Eighteen nanobody mutants against ribosomal protein L29

The target is the 50S ribosomal protein L29 from Desulforamulus, a component of the large ribosomal subunit; the chain used here may be one domain of it. The binder is a nanobody, a single antibody domain that reaches its target mostly through three loops, CDR1, CDR2 and CDR3. Every structure and every binding effect described here is inferred by computation, not observed in an experiment. Numbering simply runs along each chain, so the nanobody numbers don't follow an antibody scheme.

Target sequence: MSLTSEELREAMFRTRLEVFELMYQLRITTDPLERKSIKIRIKTLQRLHYWQIRQLQHLEEQECPLNK
Starting design: EVQLVESGGGLVQPGGSLRLSCAASGGTSSDYDIGWFRQAPGKEREFVAAIDVRDGITAYADSVKGRFTISADNSKNTAYLQMNSLKPEDTAVYYCAKFAGLGLQDWGQGTLVTVSS

The starting design sits on a helical surface of the target, running from R9 to R27 and taking in Q46 and H49. The middle of this surface is greasy, with F13, L17 and F20, and arginines R9 and R16 lie beside it. In CDR1, binder D33 packs on F13 and forms a salt bridge with R16. In CDR2, D52 does the same, A50 packs on F13 and L17, I57 covers R9, E10 and F13, and D55 pairs with R9, while R54 places a like charge near that arginine. In CDR3, F99 packs on L17 and F20, and L102 reaches R16, V19, Q46 and H49. Q105 packs on F20 and its side chain hydrogen-bonds to that residue's backbone. Framework residues F37, F47 and W107 add more greasy contact, and R45 packs on Y24.

Each mutant below changes one or two residues of the best design so far, and is compared with that design.

1. What happens when the CDR3 phenylalanine at position 99 becomes asparagine, F99N? Prediction: F99N ranks far worse than the starting design, which remains the best so far. The original F99 lies against target residues L17 and F20. With N99, the model no longer settles on a pose it can trust, so there are no new contacts to read. A likely reason is polarity: asparagine is small and polar, a poor substitute for an aromatic ring against two greasy residues.

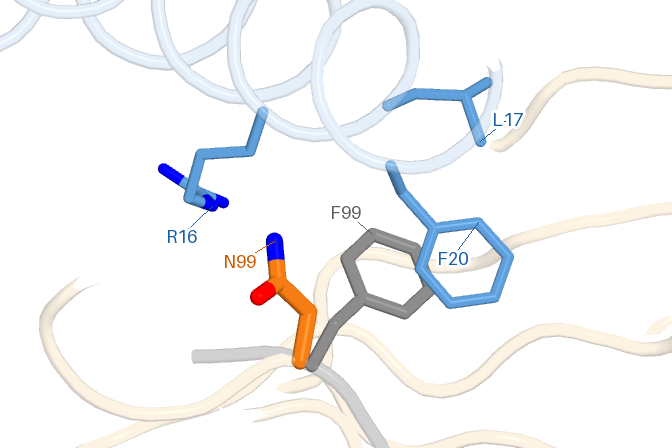
F99N with target residues R16, L17 and F20, the new side chain laid onto the earlier design's pose; the old side chain is gray, the new one orange and the target blue. Dashes in these pictures mark polar contacts in a single prediction; the text counts only contacts that most of the models share.

2. How does the design respond to two edits that each replace an aspartate, D33H in CDR1 and D55T in CDR2? Prediction: the D33H, D55T mutant scores below the best design so far, and neither edit is kept. Before the change, D33 packs on F13 and pairs with R16, while D55 pairs with R9. Afterward the modelled complex is too uncertain to assign contacts to H33 or T55. Losing two negative charges beside target arginines probably hurts, but the edits come together, so their shares can't be separated.

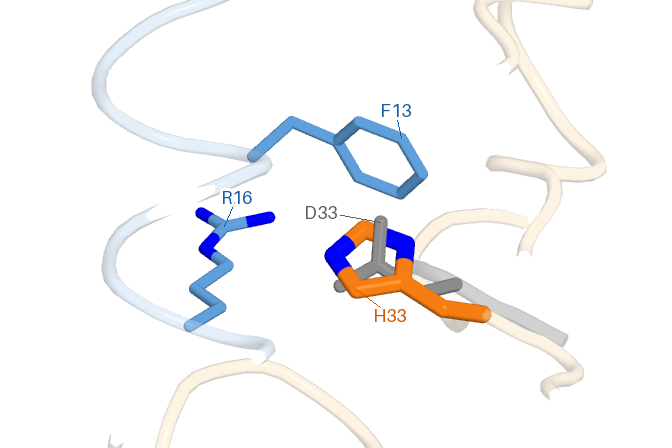
D33H in CDR1, shown with target residues F13 and R16.

3. What if position 99 takes a larger aromatic side chain, F99W? Prediction: F99W is expected to enhance affinity, and it becomes the best design so far. W99 packs on the same two target residues as F99 did, L17 and F20. Elsewhere, A59 in CDR2 now packs on F13. The simplest inference is size: tryptophan offers a broader aromatic surface to the same greasy patch. W99 is carried forward.

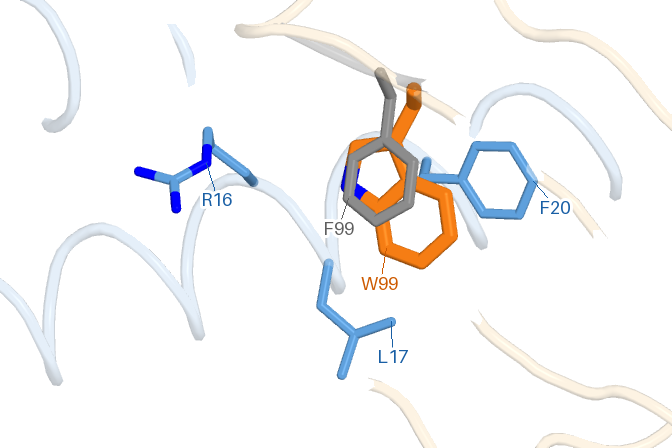
F99W in CDR3, shown with target residues R16, L17 and F20.

4. Can CDR2 take a proline while CDR3 gains a polar side chain, in the pair I57P and G101Q? Prediction: this mutant ranks worse, so I57 and G101 both stay. I57 packs on R9, E10 and F13; P57 keeps E10 and F13 but loses R9. G101 only grazes R16, and Q101 finds no lasting partner on the target. Around them, D33 gains packing on R16 and W107 loses its contact with Y24. Proline's smaller greasy surface may contribute, though the pairing hides which edit matters more.

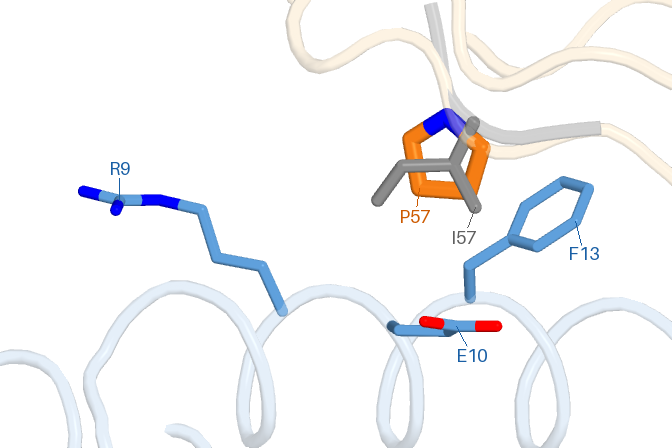
I57P in CDR2, shown with target residues R9, E10 and F13.

5. Does a tyrosine near the end of CDR3, Q105Y, change the picture? Prediction: Q105Y scores level with the best design so far, and it is not carried forward. Q105 packs on F20 in this design. Y105 keeps that contact and adds M23, which sounds like an improvement, yet the ranking hardly moves. The contacts don't explain why the extra packing brings no predicted benefit.

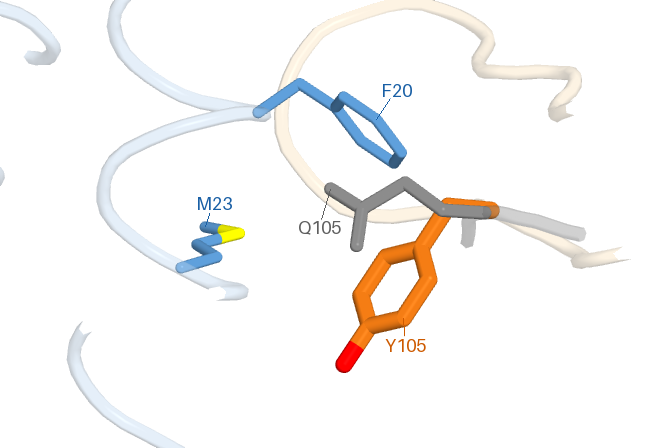
Q105Y in CDR3, shown with target residues F20 and M23.

6. What follows from reversing a charge in CDR2 with D55R while making a subtle swap in CDR3, L104I? Prediction: the D55R, L104I mutant ranks better and becomes the best design so far. In the design it starts from, D55 has only a marginal contact with R9. R55 packs on R9, but it also places its positive charge near both R9 and R16, which should be unfavorable. Neither L104 nor I104 holds a stable contact with the target. The contacts therefore leave the gain largely unexplained, and it belongs to the pair, not to either edit. Both are carried forward.

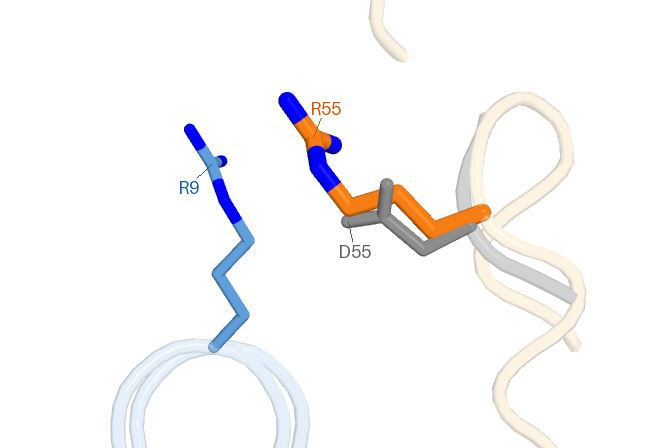
D55R in CDR2, shown with target residue R9.

7. What if position 105 gives up its side chain altogether, Q105G? Prediction: Q105G scores above its parent and is the new best design so far. By this stage Q105 has no lasting contact with the target, and G105 merely brushes F20. One inference is that a polar side chain with no partner is no asset beside a greasy residue, so removing it costs little. That doesn't fully account for an actual gain. G105 is carried forward.

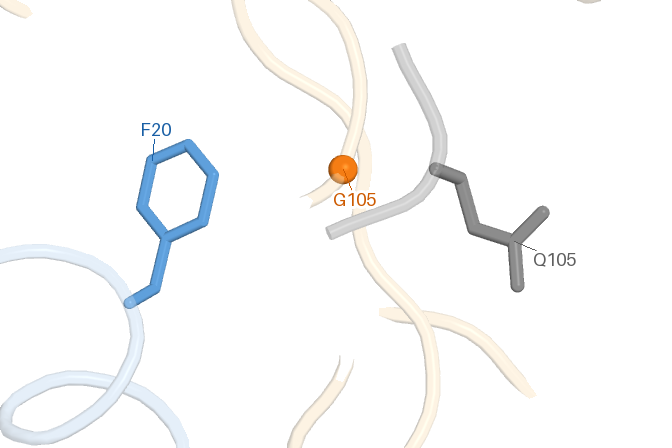
Q105G in CDR3, shown with target residue F20.

8. Does it matter if the isoleucine at 104 becomes a small polar residue, I104S? Prediction: I104S makes no clear difference to the ranking, and I104 is retained. The isoleucine only skims F20, whereas S104 packs on M23. One slight contact gives way to another, which fits a position that contributes little directly to the interface.

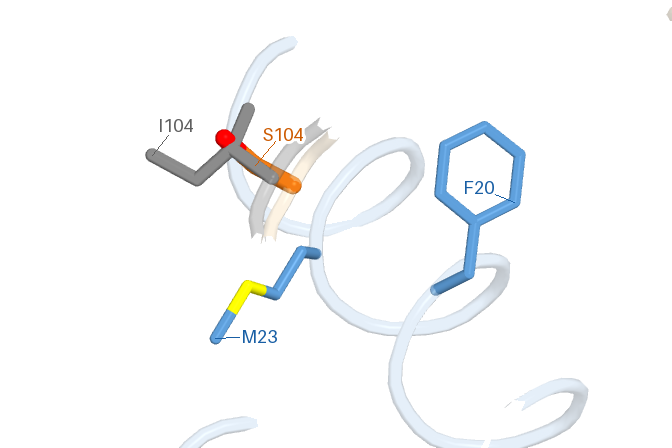
I104S in CDR3, shown with target residues F20 and M23.

9. How does an acidic side chain fare at position 101, close to a target arginine, in G101E? Prediction: G101E is expected to reduce affinity, so G101 stays. On charge alone, a glutamate near R16 looks promising, but the modelled E101 makes no lasting contact with the target. Its neighbors shift instead: W99 gains packing on R16, A50 loses L17, and R55 no longer sits near R16. The added bulk may disturb the fit around a residue that has no side chain.

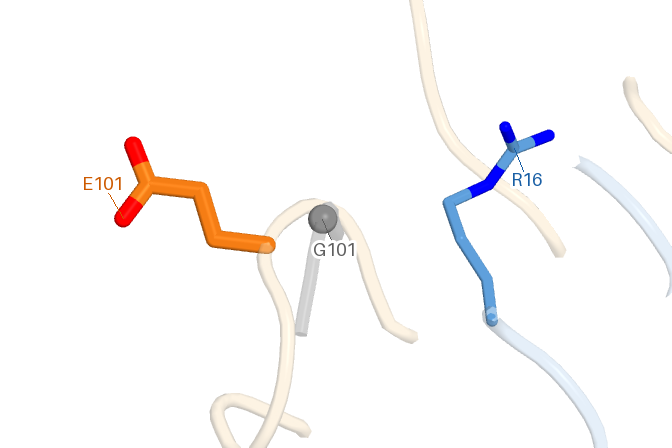
G101E in CDR3, shown with target residue R16.

10. What do a smaller CDR2 residue and a modest CDR3 side chain do together, in R55G and G101T? Prediction: the R55G, G101T mutant ranks below the best design so far, and neither edit is adopted. G55 loses the packing on R9, along with the nearby like charges. T101 gains packing on H49. L102 loses R16 and V19 but picks up Y50 and a hydrogen bond from its backbone to Q46; W99 gains R16, and A50 loses L17. The loss of greasy packing by L102 and A50 may outweigh the gains, but the two edits can't be judged separately.

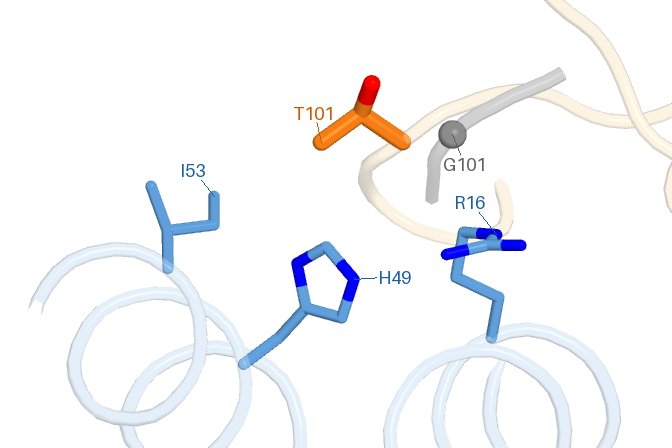
G101T in CDR3, shown with target residues R16, H49 and I53.

11. Would a greasy side chain suit position 101 better, as in G101L? Prediction: no, G101L scores below the best design so far, and the glycine remains. L101 makes only glancing contact with R16, H49 and I53. Nearby, L102 again gives up R16 and V19 for Y50 and a backbone hydrogen bond to Q46, W99 gains R16, and A50 loses L17. Since this edit is alone and uncharged, size is a more plausible culprit than charge.

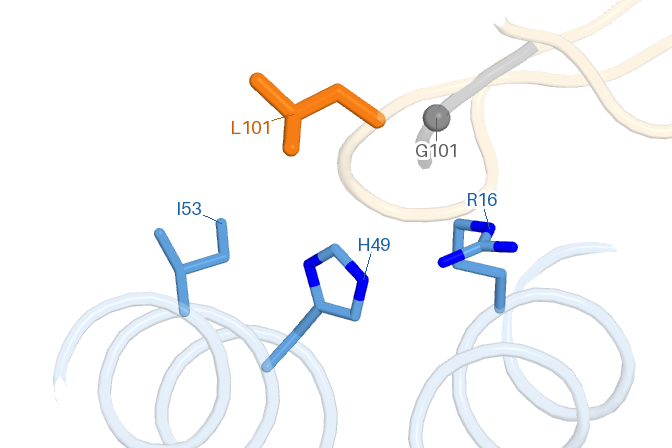
G101L in CDR3, shown with target residues R16, H49 and I53.

12. Can histidine replace the CDR2 arginine while phenylalanine replaces a CDR3 leucine, in R55H and L102F? Prediction: this mutant ranks worse, and R55 and L102 are both kept. H55 still packs on R9 and forms a hydrogen bond with it. F102 packs on the same residues as L102: R16, V19, Q46 and H49. On paper almost nothing is lost, so the contacts don't explain the drop, nor do they show which edit is responsible.

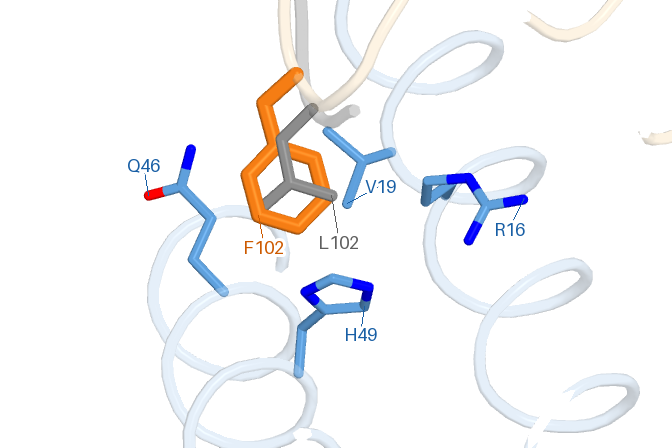
L102F in CDR3, shown with target residues R16, V19, Q46 and H49.

13. What does a large aromatic residue do at position 59 in CDR2, A59Y? Prediction: A59Y is expected to reduce affinity, and A59 stays in place. The alanine packs on F13 alone, while Y59 reaches F13, R14 and L17. Even so, A50 loses its own contact with L17, and W99 gains R16. Tyrosine's size may crowd the neighboring residues, so that more contact at one position doesn't help the whole.

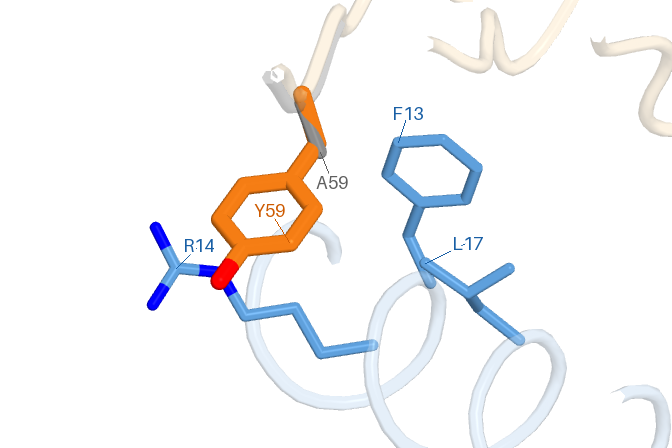
A59Y in CDR2, shown with target residues F13, R14 and L17.

14. How does the design handle two large aromatics at once, T58Y in CDR2 and I104W in CDR3? Prediction: the T58Y, I104W mutant ranks far worse, and neither edit is kept. T58 only brushes F13 and I104 only brushes F20, so little direct contact is at stake. Still, the model finds no dependable placement for the changed binder. Excess bulk is a reasonable suspect, though the pair doesn't reveal which residue causes the trouble.

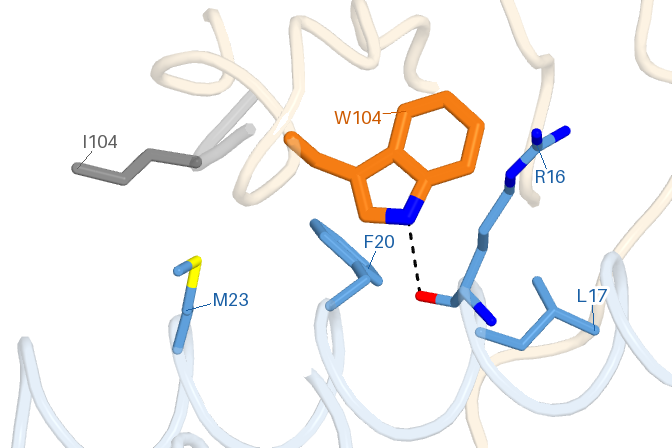
I104W in CDR3, shown with target residues R16, L17, F20 and M23.

15. What if CDR1 swaps its aspartate for tryptophan, D33W, while CDR3 takes the closely related L102I? Prediction: this mutant scores far below the best design so far, which is unchanged. D33 packs on F13 and pairs with R16; L102 packs on R16, V19, Q46 and H49. With both replaced, the predicted complex can't be trusted in detail. Tryptophan can't supply the negative charge that R16 loses, a likely part of the problem, but L102I may also contribute.

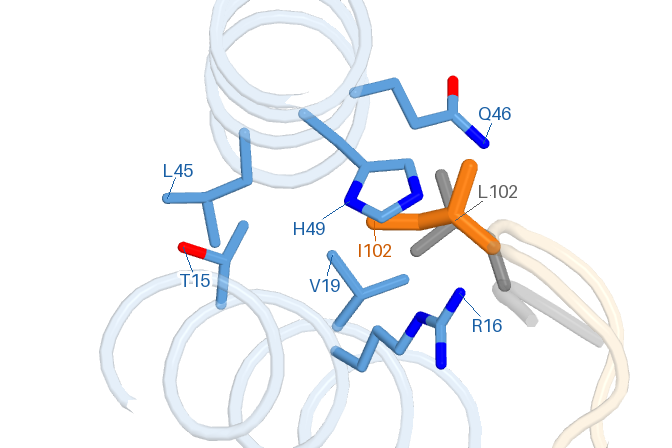
L102I in CDR3, shown with target residues T15, R16, V19, L45, Q46 and H49.

16. Can CDR2 carry two new acidic residues, A50E and R55D? Prediction: the A50E, R55D mutant ranks far worse, and both edits are dropped. A50 packs on F13 and L17, and R55 packs on R9. After the change, no reliable arrangement emerges. A charged glutamate is a poor match for the greasy pair that A50 touches, which may explain much of the fall, although R55D changes at the same time.

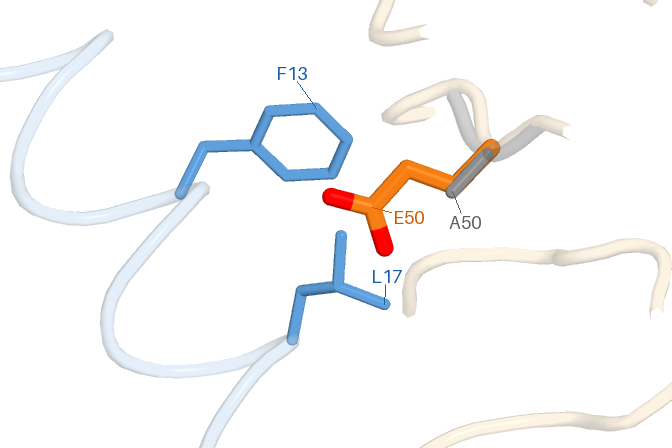
A50E in CDR2 with target residues F13 and L17, the new side chain laid onto the earlier design's pose.

17. How does L102E, a single change from greasy to acidic in CDR3, affect the interface? Prediction: L102E ranks worse, so L102 is retained. The leucine's packing on R16, V19, Q46 and H49 disappears, leaving E102 with a hydrogen bond from its backbone to Q46. No salt bridge with R16 appears. W99 gains R16, and A50 loses L17. Trading a greasy side chain for a charged one probably costs the packing that anchors this end of the loop.

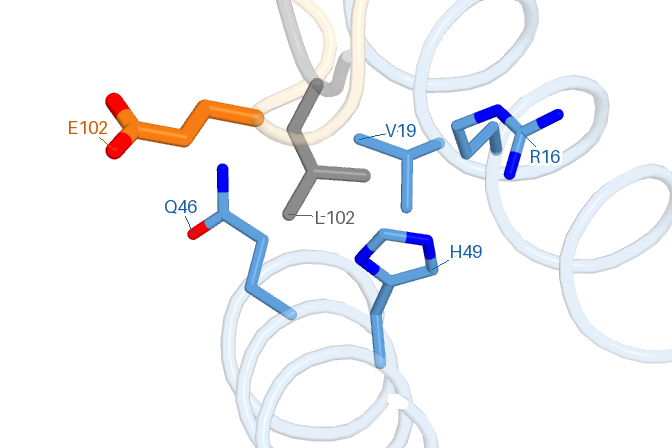
L102E in CDR3, shown with target residues R16, V19, Q46 and H49.

18. With the other changes in place, what does returning position 99 to phenylalanine do, W99F? Prediction: W99F is expected to reduce affinity, and W99 stays. F99 packs on L17 and F20 as tryptophan does, and also on R16, while F47 gains E21. The list of contacts grows, yet the ranking falls. The larger aromatic surface of tryptophan remains a plausible reason.

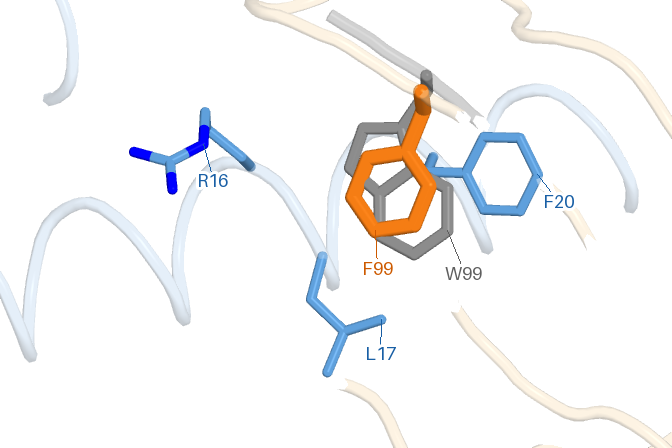
W99F in CDR3, shown with target residues R16, L17 and F20.

The overall best is therefore the design reached with Q105G. It differs from the start by F99W, D55R, L104I and Q105G, and it is predicted to rank far better than the starting design, with a confidently modelled interface.

Final design: EVQLVESGGGLVQPGGSLRLSCAASGGTSSDYDIGWFRQAPGKEREFVAAIDVRRGITAYADSVKGRFTISADNSKNTAYLQMNSLKPEDTAVYYCAKWAGLGIGDWGQGTLVTVSS

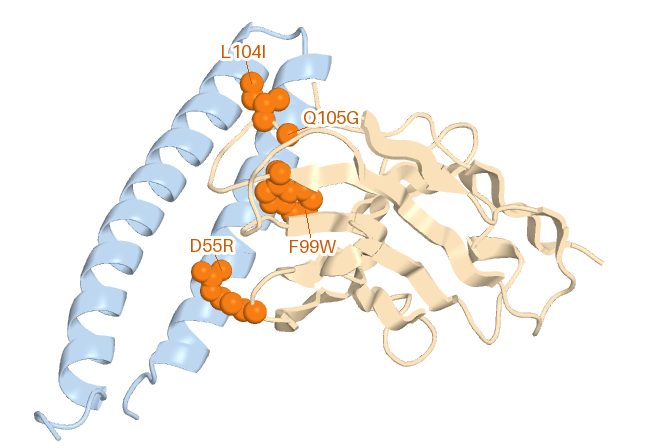
The whole final complex, with the target in pale blue, the binder in pale orange and the side chains that differ from the start as orange spheres.

What this target wants from a binder

The predictions favor a large aromatic at position 99, set against L17 and F20. Tryptophan ranks above phenylalanine in both backgrounds, and asparagine fares far worse. They also favor a greasy residue at 102, where leucine spans R16, V19, Q46 and H49. Glutamate alone lowers the ranking there; phenylalanine and isoleucine appear only in poorer pairs, so their own effects remain open.

Beside F13 and L17, small residues look best. A59Y ranks worse on its own, and A50E belongs to a pair that falls sharply. At 57, isoleucine is preferred over proline, again only on the evidence of a pair.

Near R16, an acidic residue at 33 is the safer choice, since both mutants that lose D33 rank worse, though each carries a second edit. D52 makes the same kind of contact but is never varied. Charge isn't a universal guide, however: E101 and E102 form no salt bridge with R16, and R55 appears in the best design despite lying near two target arginines. Position 55 is never changed alone, so the case for arginine is tentative.

At 101, glycine is favored, as glutamate and leucine each rank worse alone, and glutamine and threonine do so in pairs. At 105, glycine ranks better than glutamine, while tyrosine gives no clear gain over it. Position 104 tolerates isoleucine or serine, and tryptophan there is doubtful.

Finally, more contacts don't guarantee a better ranking. In several weaker mutants, a new contact appears while A50 loses L17. The predictions favor keeping the greasy center well packed, with acidic residues beside R16, and avoiding extra bulk where the loops already fit closely.